# Substitutions in a minibinder against a Pseudanabaena polymerase beta domain

A phenylalanine on one of the target's helices sat in the middle of the binding site, flanked by smaller hydrophobic residues and a largely acidic rim. The target was a DNA polymerase beta domain protein region from Pseudanabaena, and the binder was a helical minibinder of 93 residues. All structures and effects described here came from computation, and none from experiment.

Target sequence: MISSHDLQTYIAGAKQRQRQKQILLDDRYELLQTVAQKGAEILKTDFAAHKVWLFGSGLRRDLIHVESDVDLAVEGLAEASYFRAVSRLLDLNANVSVDLVMLDDASENLRDRIIREGKEL

Starting binder: DEEEAERAAAKLVAFLTKSRRGRRLFRHILRQIRKYGDDEEAFVQFARDNGEALRKIARRDARLRELADELDAAGVDSDEEFVRALARYLRRQ

Predicted structure:
Amino acid sequence: MISSHDLQTYIAGAKQRQRQKQILLDDRYELLQTVAQKGAEILKTDFAAHKVWLFGSGLRRDLIHVESDVDLAVEGLAEASYFRAVSRLLDLNANVSVDLVMLDDASENLRDRIIREGKEL
Amino acid sequence: DEEEAERAAAKLVAFLTKSRRGRRLFRHILRQIRKYGDDEEAFVQFARDNGEALRKIARRDARLRELADELDAAGVDSDEEFVRALARYLRRQ
Repeated sequence: MISSHDLQTYIAGAKQRQRQKQILLDDRYELLQTVAQKGAEILKTDFAAHKVWLFGSGLRRDLIHVESDVDLAVEGLAEASYFRAVSRLLDLNANVSVDLVMLDDASENLRDRIIREGKEL
Repeated sequence: DEEEAERAAAKLVAFLTKSRRGRRLFRHILRQIRKYGDDEEAFVQFARDNGEALRKIARRDARLRELADELDAAGVDSDEEFVRALARYLRRQ
């Protein structure tokens, strides 16, 4: 037999768990924005990149999960610098991975989506 | 040991193709090999310039970290030797 008090205790616990999950997601989103901005700055200043976009799940709070990572696209990065650039981006935060797409290597569909829907940094 | 370095290179290729970032890295490696095809010294210089970065990237991927440790145990202890083994393996594919 479940009392009204027992039901209220269960509901309060569920609300607290949901609140904690939302805090983690908000924290992840802000972390990804910070890493993306710092990554764009590194690419532009240390690697002479022309333009950088944030795309993928990091664009929107409603797409984020606790393990979401940063997807960046870059224009004007020298091909020979690709691995050093990725290495520098991964140094920004040990818990955040960064996938780096050279815009010229993206499929036409992905390139169009990045330009239309991505956030230029 | 050259034979062990080649086996390690084969494992690296197998692991790189299992993830989105790994496939992207593999594509860039192939492009460098194609660009420097018959000029081994230019490819070796590329390896010198990028070896530390490639090792760091490998250690960050959970699937590749074990492979990086196997390469160390197999005596592949220079970026130059590793890249030579990788180039030889990829040319046979």

In the starting model, binder helix 1 (L25, H28, I29) and helix 2 (F46, A53, L54, I57) closed around target F83. Binder R20, R24, R31 and K56 formed salt bridges with the rim. Each candidate was made from, and compared with, the baseline, meaning the best design so far.

## The target strand and the R84 edge

The first candidate combined R21->F in helix 1 with D49->E in helix 2, and computed binding stayed about level. Binder R21 had hydrogen-bonded to target S97, whereas the phenylalanine lay against target V86 and D99, so new packing may have offset the lost bond. Either acid at position 49 only grazed target R84. Neither substitution was kept.

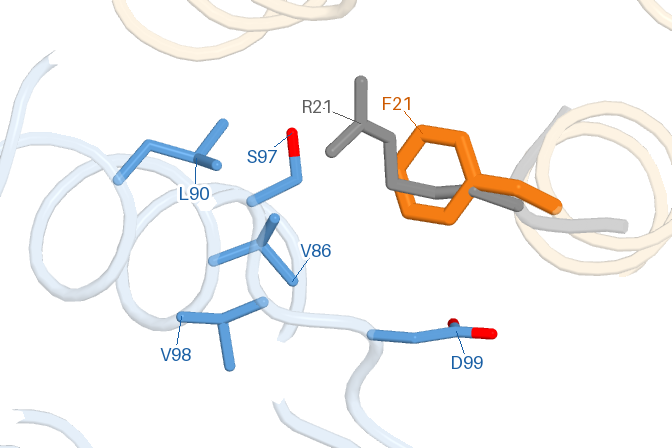
R21->F near target V86, S97 and D99, with the old side chain gray, the new one orange and target residues blue. Each close-up shows one of several predicted models, with close polar atoms joined by dashes; the text follows the consensus of the predictions, so the two can differ.

With R7->E and N50->Q, the design came out behind in the prediction. Position 7, in helix 1, had no lasting target contact in either form. In helix 2, the longer glutamine traded the hydrogen bond to target R84 for one to the backbone of A80 and rested on F83 and R84. Binder A53 and I57 lost their packing on target R84 and S87, respectively, suggesting that helix 2 had shifted.

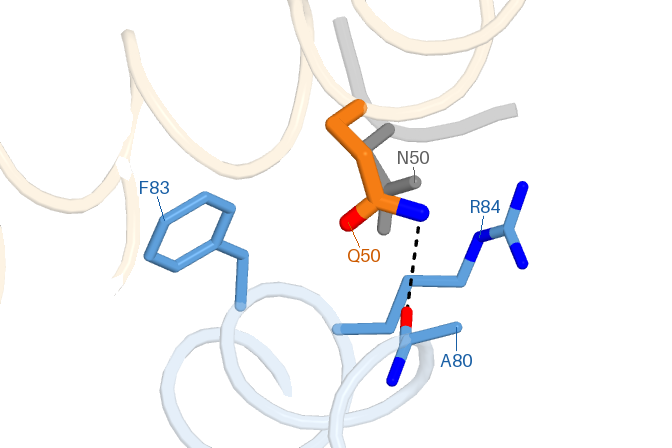
N50->Q beside target A80, F83 and R84.

Pairing N50->Q with K56->R sent computed binding down sharply. Binder N50 had hydrogen-bonded to target R84, while K56, further along helix 2, had a hydrogen bond to target S87 and a salt bridge with D91. Both substitutions preserved the type of chemistry, but the binder could not be placed reliably, leaving the new contacts unknown.

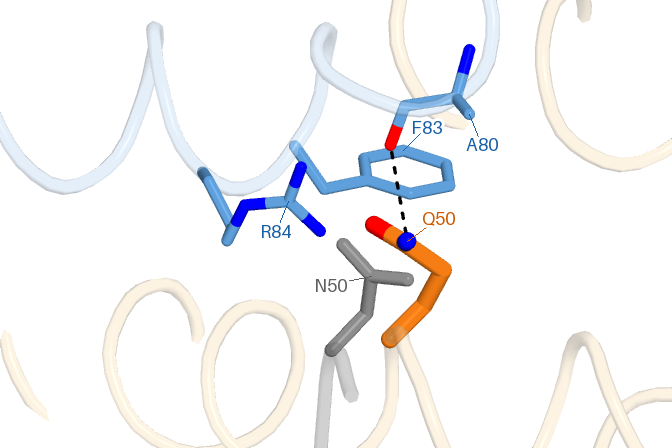
Binder position 50, changed from N to Q, with target A80, F83 and R84.

## The target loop and the hydrophobic patch

The candidate carrying K35->T and R60->I was predicted to bind worse. Position 35, in helix 1, made no stable contact before or after. Binder R60, at the end of helix 2, had hydrogen-bonded to the backbone of target L90, N93, A94 and V96, where a helix gives way to a loop. Arginine suits such exposed carbonyls, while isoleucine could only lean on L90. That loss probably outweighed a new hydrogen bond from binder H28 to target E79.

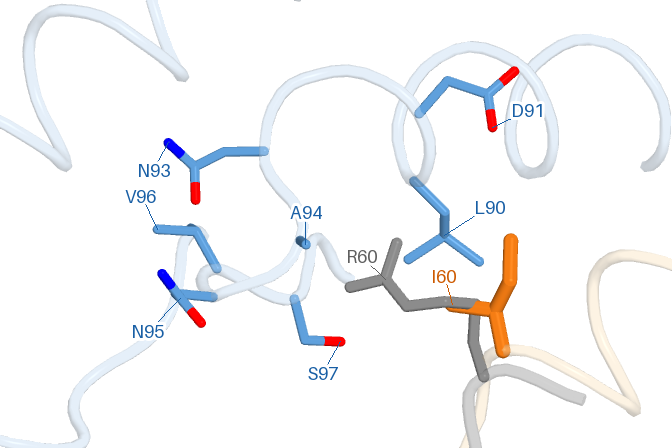
R60->I against target L90 and the loop from N93 to S97.

R21->S together with F46->I came out far behind in the prediction. The original residues had supplied a hydrogen bond to target S97 and, from helix 2, aromatic packing on target F83. Smaller side chains may have loosened both helices' hold, though no dependable model of the complex emerged to show it.

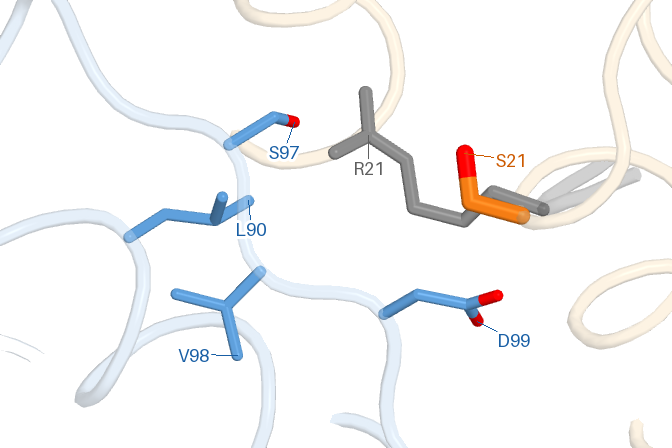
R21->S near target L90, S97, V98 and D99.

Computed binding went down with R21->K and R60->E. The binder's new lysine kept the hydrogen bond to target S97. Glutamate, which cannot donate hydrogen bonds to carbonyls, retained only packing on target L90. Binder K56 and I57 also lost packing on target D91 and S87, respectively. As with isoleucine, the missing backbone bonds at position 60 were the likely cause.

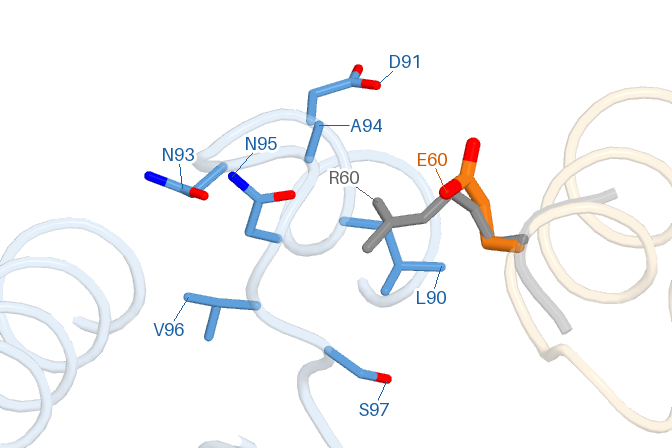
R60->E alongside target L90, N93, A94 and V96.

A53->G and K56->Y, both in helix 2, gave a design predicted to bind much worse. Binder A53 had nestled against target F83 and R84, and K56 had paired with target D91. Glycine removes a methyl group and tends to destabilize helices, and tyrosine lacks the positive charge. Either could have mattered, but the modelled arrangement was too uncertain to say.

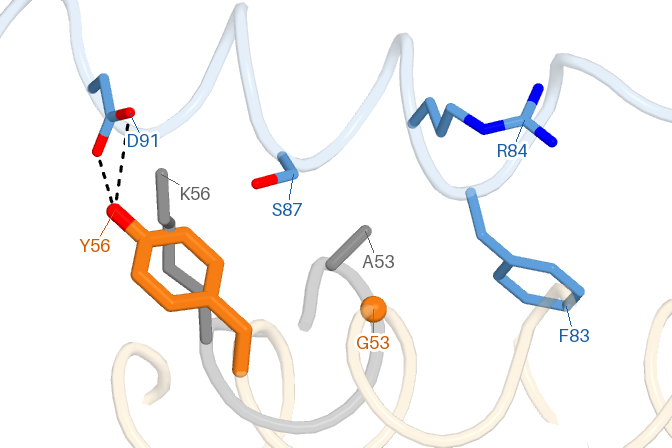
A53->G and K56->Y facing target F83, R84, S87 and D91.

For Q32->V with I57->A, computed binding fell steeply. Binder Q32, in helix 1, had only brushed target E79, whereas I57 had covered target F83, V86, S87 and L90. Alanine would leave much of that patch unfilled, a plausible explanation, although the substitutions were not separated and no trustworthy placement was found. The starting design remained the baseline.

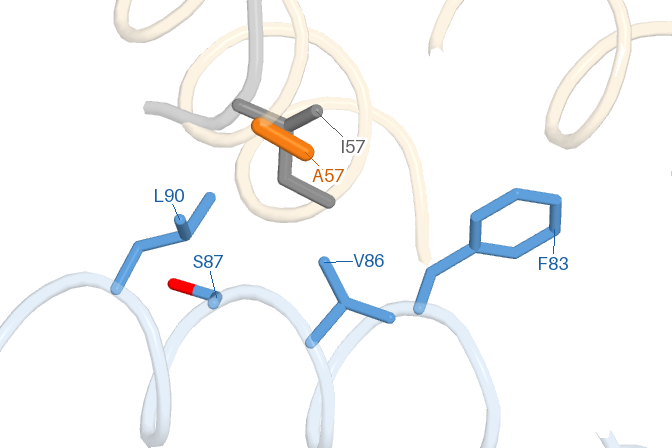
I57->A over target F83, V86, S87 and L90.

## The two binder helices around target F83

G22->L in helix 1, combined with D49->E, came out ahead in the prediction. Position 22 had no persistent target contact as either residue, and position 49 still only skimmed target R84. Elsewhere, binder E6 gained a salt bridge with target K21, and binder A10 and R21 settled against target H65 and D99, while binder K56 lost its hydrogen bond to target S87. Replacing glycine may have steadied helix 1, but that substitution was never tested alone. Both entered the baseline.

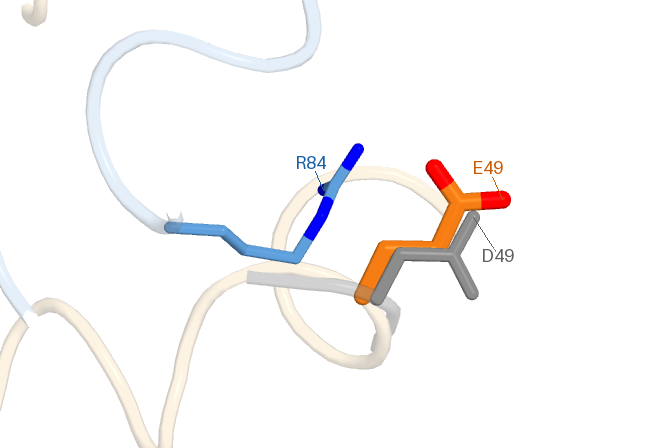
D49->E next to target R84.

Against this baseline, F46->M with N50->Q was predicted to bind far worse. The substitutions replaced a ring that had touched target F83 and an amide that had bonded to target R84. More flexible side chains on neighbouring turns of helix 2 may have fitted poorly, but the complex was too uncertain to read.

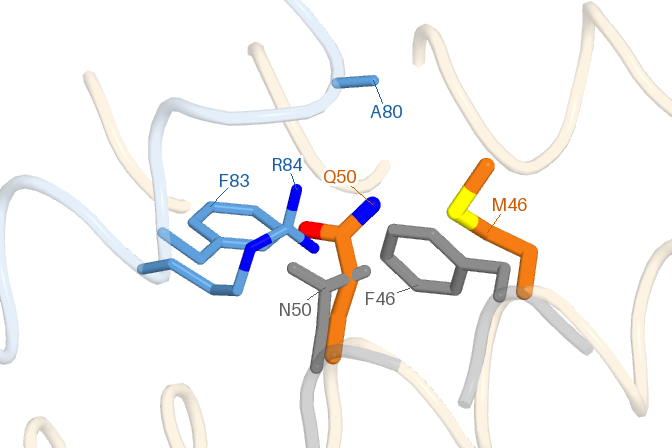
F46->M and N50->Q around target A80, F83 and R84.

N50->Q and K56->R were then tried on the updated baseline, and computed binding again dropped a long way. Binder K56 had lain against target S87 and paired with D91, and N50 had bonded to target R84. Once more there was no reliable placement from which to learn what their replacements did.

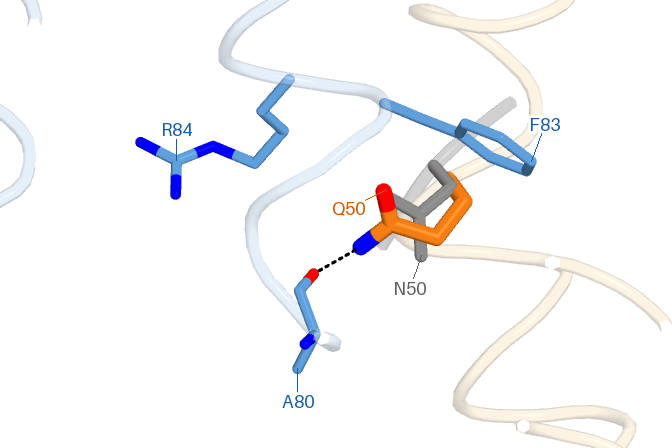
N50->Q shown with target A80, F83 and R84.

The single substitution I29->L, in helix 1, raised computed binding. Both side chains packed against target F83, so the contacts did not explain the gain. Leucine branches further from the backbone and generally favors helices, which may have improved the fit. L29 was carried forward.

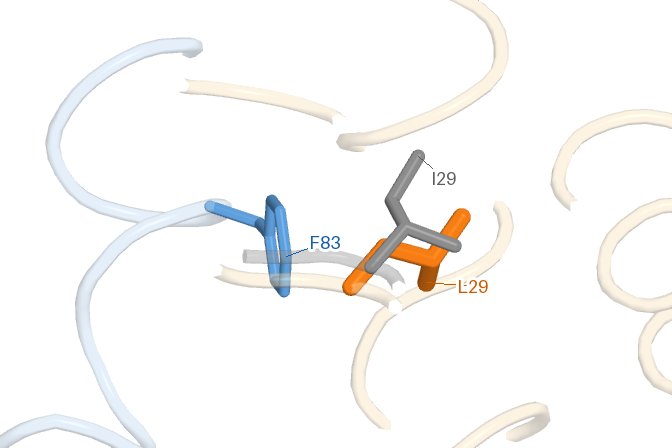
I29->L against target F83.

## The target helix from E79 to D91

N50->Q with D61->Q finished behind the baseline in the prediction. Binder Q50 exchanged the bond to target R84 for one to the A80 backbone and touched F83. Position 61, in a binder loop, held no steady contact either way. New hydrogen bonds also ran from binder Q32 to the target E79 backbone and from binder K56 to target S87, so added contacts did not guarantee a gain.

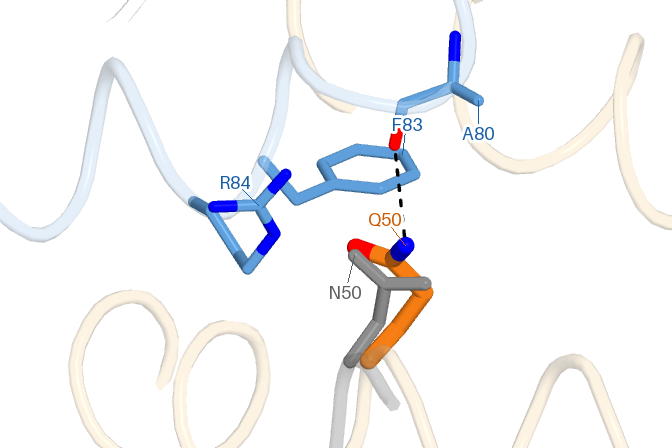
The N50->Q substitution near target A80, F83 and R84.

When E40->D accompanied N50->Q, computed binding went far down. Neither acid at position 40, early in helix 2, engaged the target. Binder Q50 lost the asparagine's hydrogen bond and made only glancing contact with target A80, F83 and R84. Aspartate may have altered the start of the helix, though the contacts did not establish this.

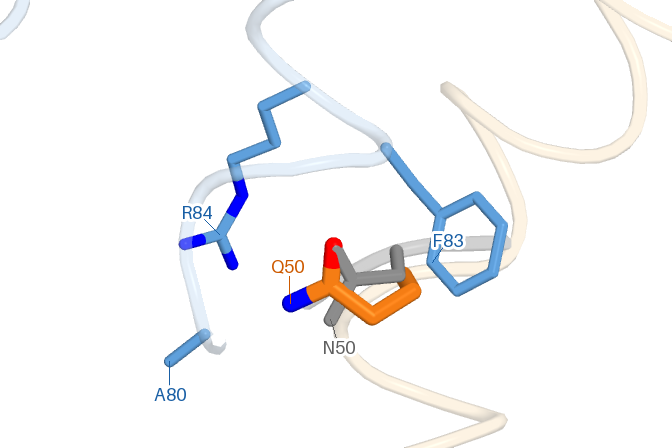
Target A80, F83 and R84 around the binder's N50->Q substitution.

Y36->V with N50->Q was predicted to bind better. Binder Q50 again bonded to the target A80 backbone and lay on F83, while position 36, in helix 1, had no lasting contact before or after. Nearby, binder Q32 gained packing and a backbone hydrogen bond with target E79, and binder K35 formed a salt bridge with it. Binder F46 and K56 lost packing on target F83 and D91, respectively. Removing the bulky tyrosine may have let the helices accommodate glutamine and approach E79, but the gain belonged to the pair, and both were kept.

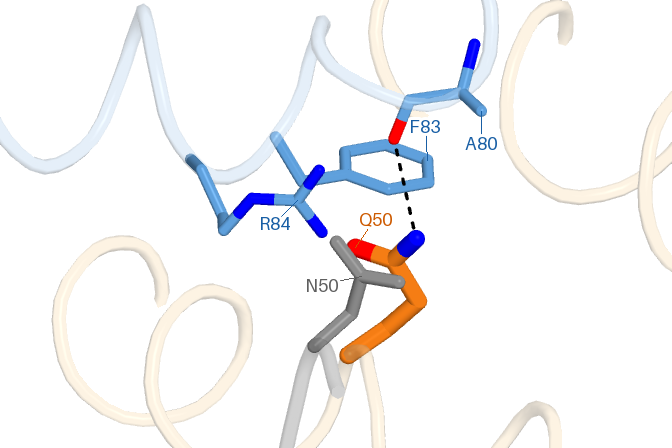
N50->Q opposite target A80, F83 and R84.

K56->R with Y89->E fell far behind that baseline in the prediction. Arginine lost the lysine's salt bridge with target D91 and scarcely reached S87. Position 89, in helix 4, made no stable target contact in either form, although an effect on the binder's fold was possible. Binder L25 gained packing on target Y82 and V86, apparently too little to compensate.

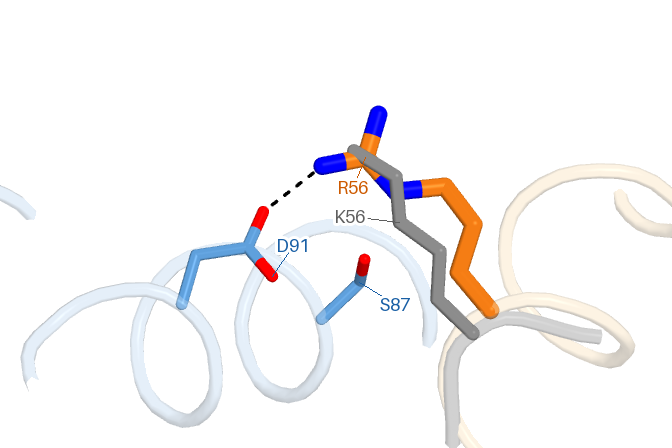
K56->R beside target S87 and D91.

## The whole interface

The best design carried G22->L, I29->L, Y36->V, D49->E and N50->Q. It was predicted to bind far better than the starting design, and its interface was modelled with confidence.

Final binder: DEEEAERAAAKLVAFLTKSRRLRRLFRHLLRQIRKVGDDEEAFVQFAREQGEALRKIARRDARLRELADELDAAGVDSDEEFVRALARYLRRQ

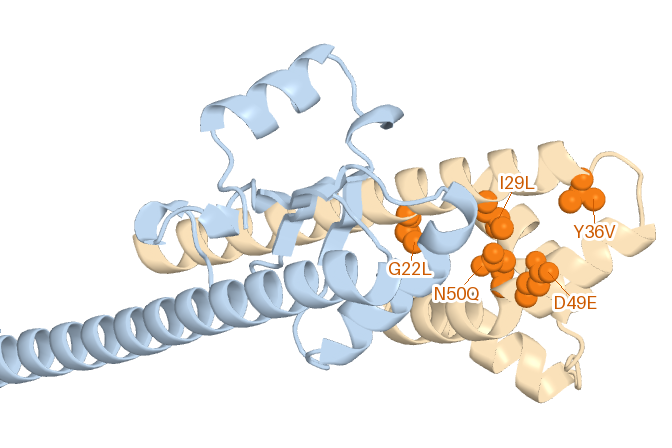
The final complex, with the target pale blue, the binder pale orange and side chains that differ from the start as orange spheres.

The predictions favored a largely hydrophobic cradle for target F83, built from binder L25, H28, L29, A53, L54 and I57, with leucine preferred to isoleucine at 29. Around it, the favored design set positive side chains against the target's acids: R20, R21 and R24 toward target D69, D71 and D99, and R27, R31 and K35 toward target E79 and D105. On helix 2, the predictions favored lysine at 56 for target D91 and arginine at 60 for the loop backbone. Leucine at 22 and valine at 36 belonged to favorable pairs despite making no steady target contact.

The predictions argued against shrinking binder A53 or I57, or replacing F46, K56 or R60, though each of these was tested only alongside another substitution. Even the conservative K56->R appeared only in candidates predicted to bind far worse. Glutamine at 50 was favored only together with valine at 36, and came out behind in every other pairing tried.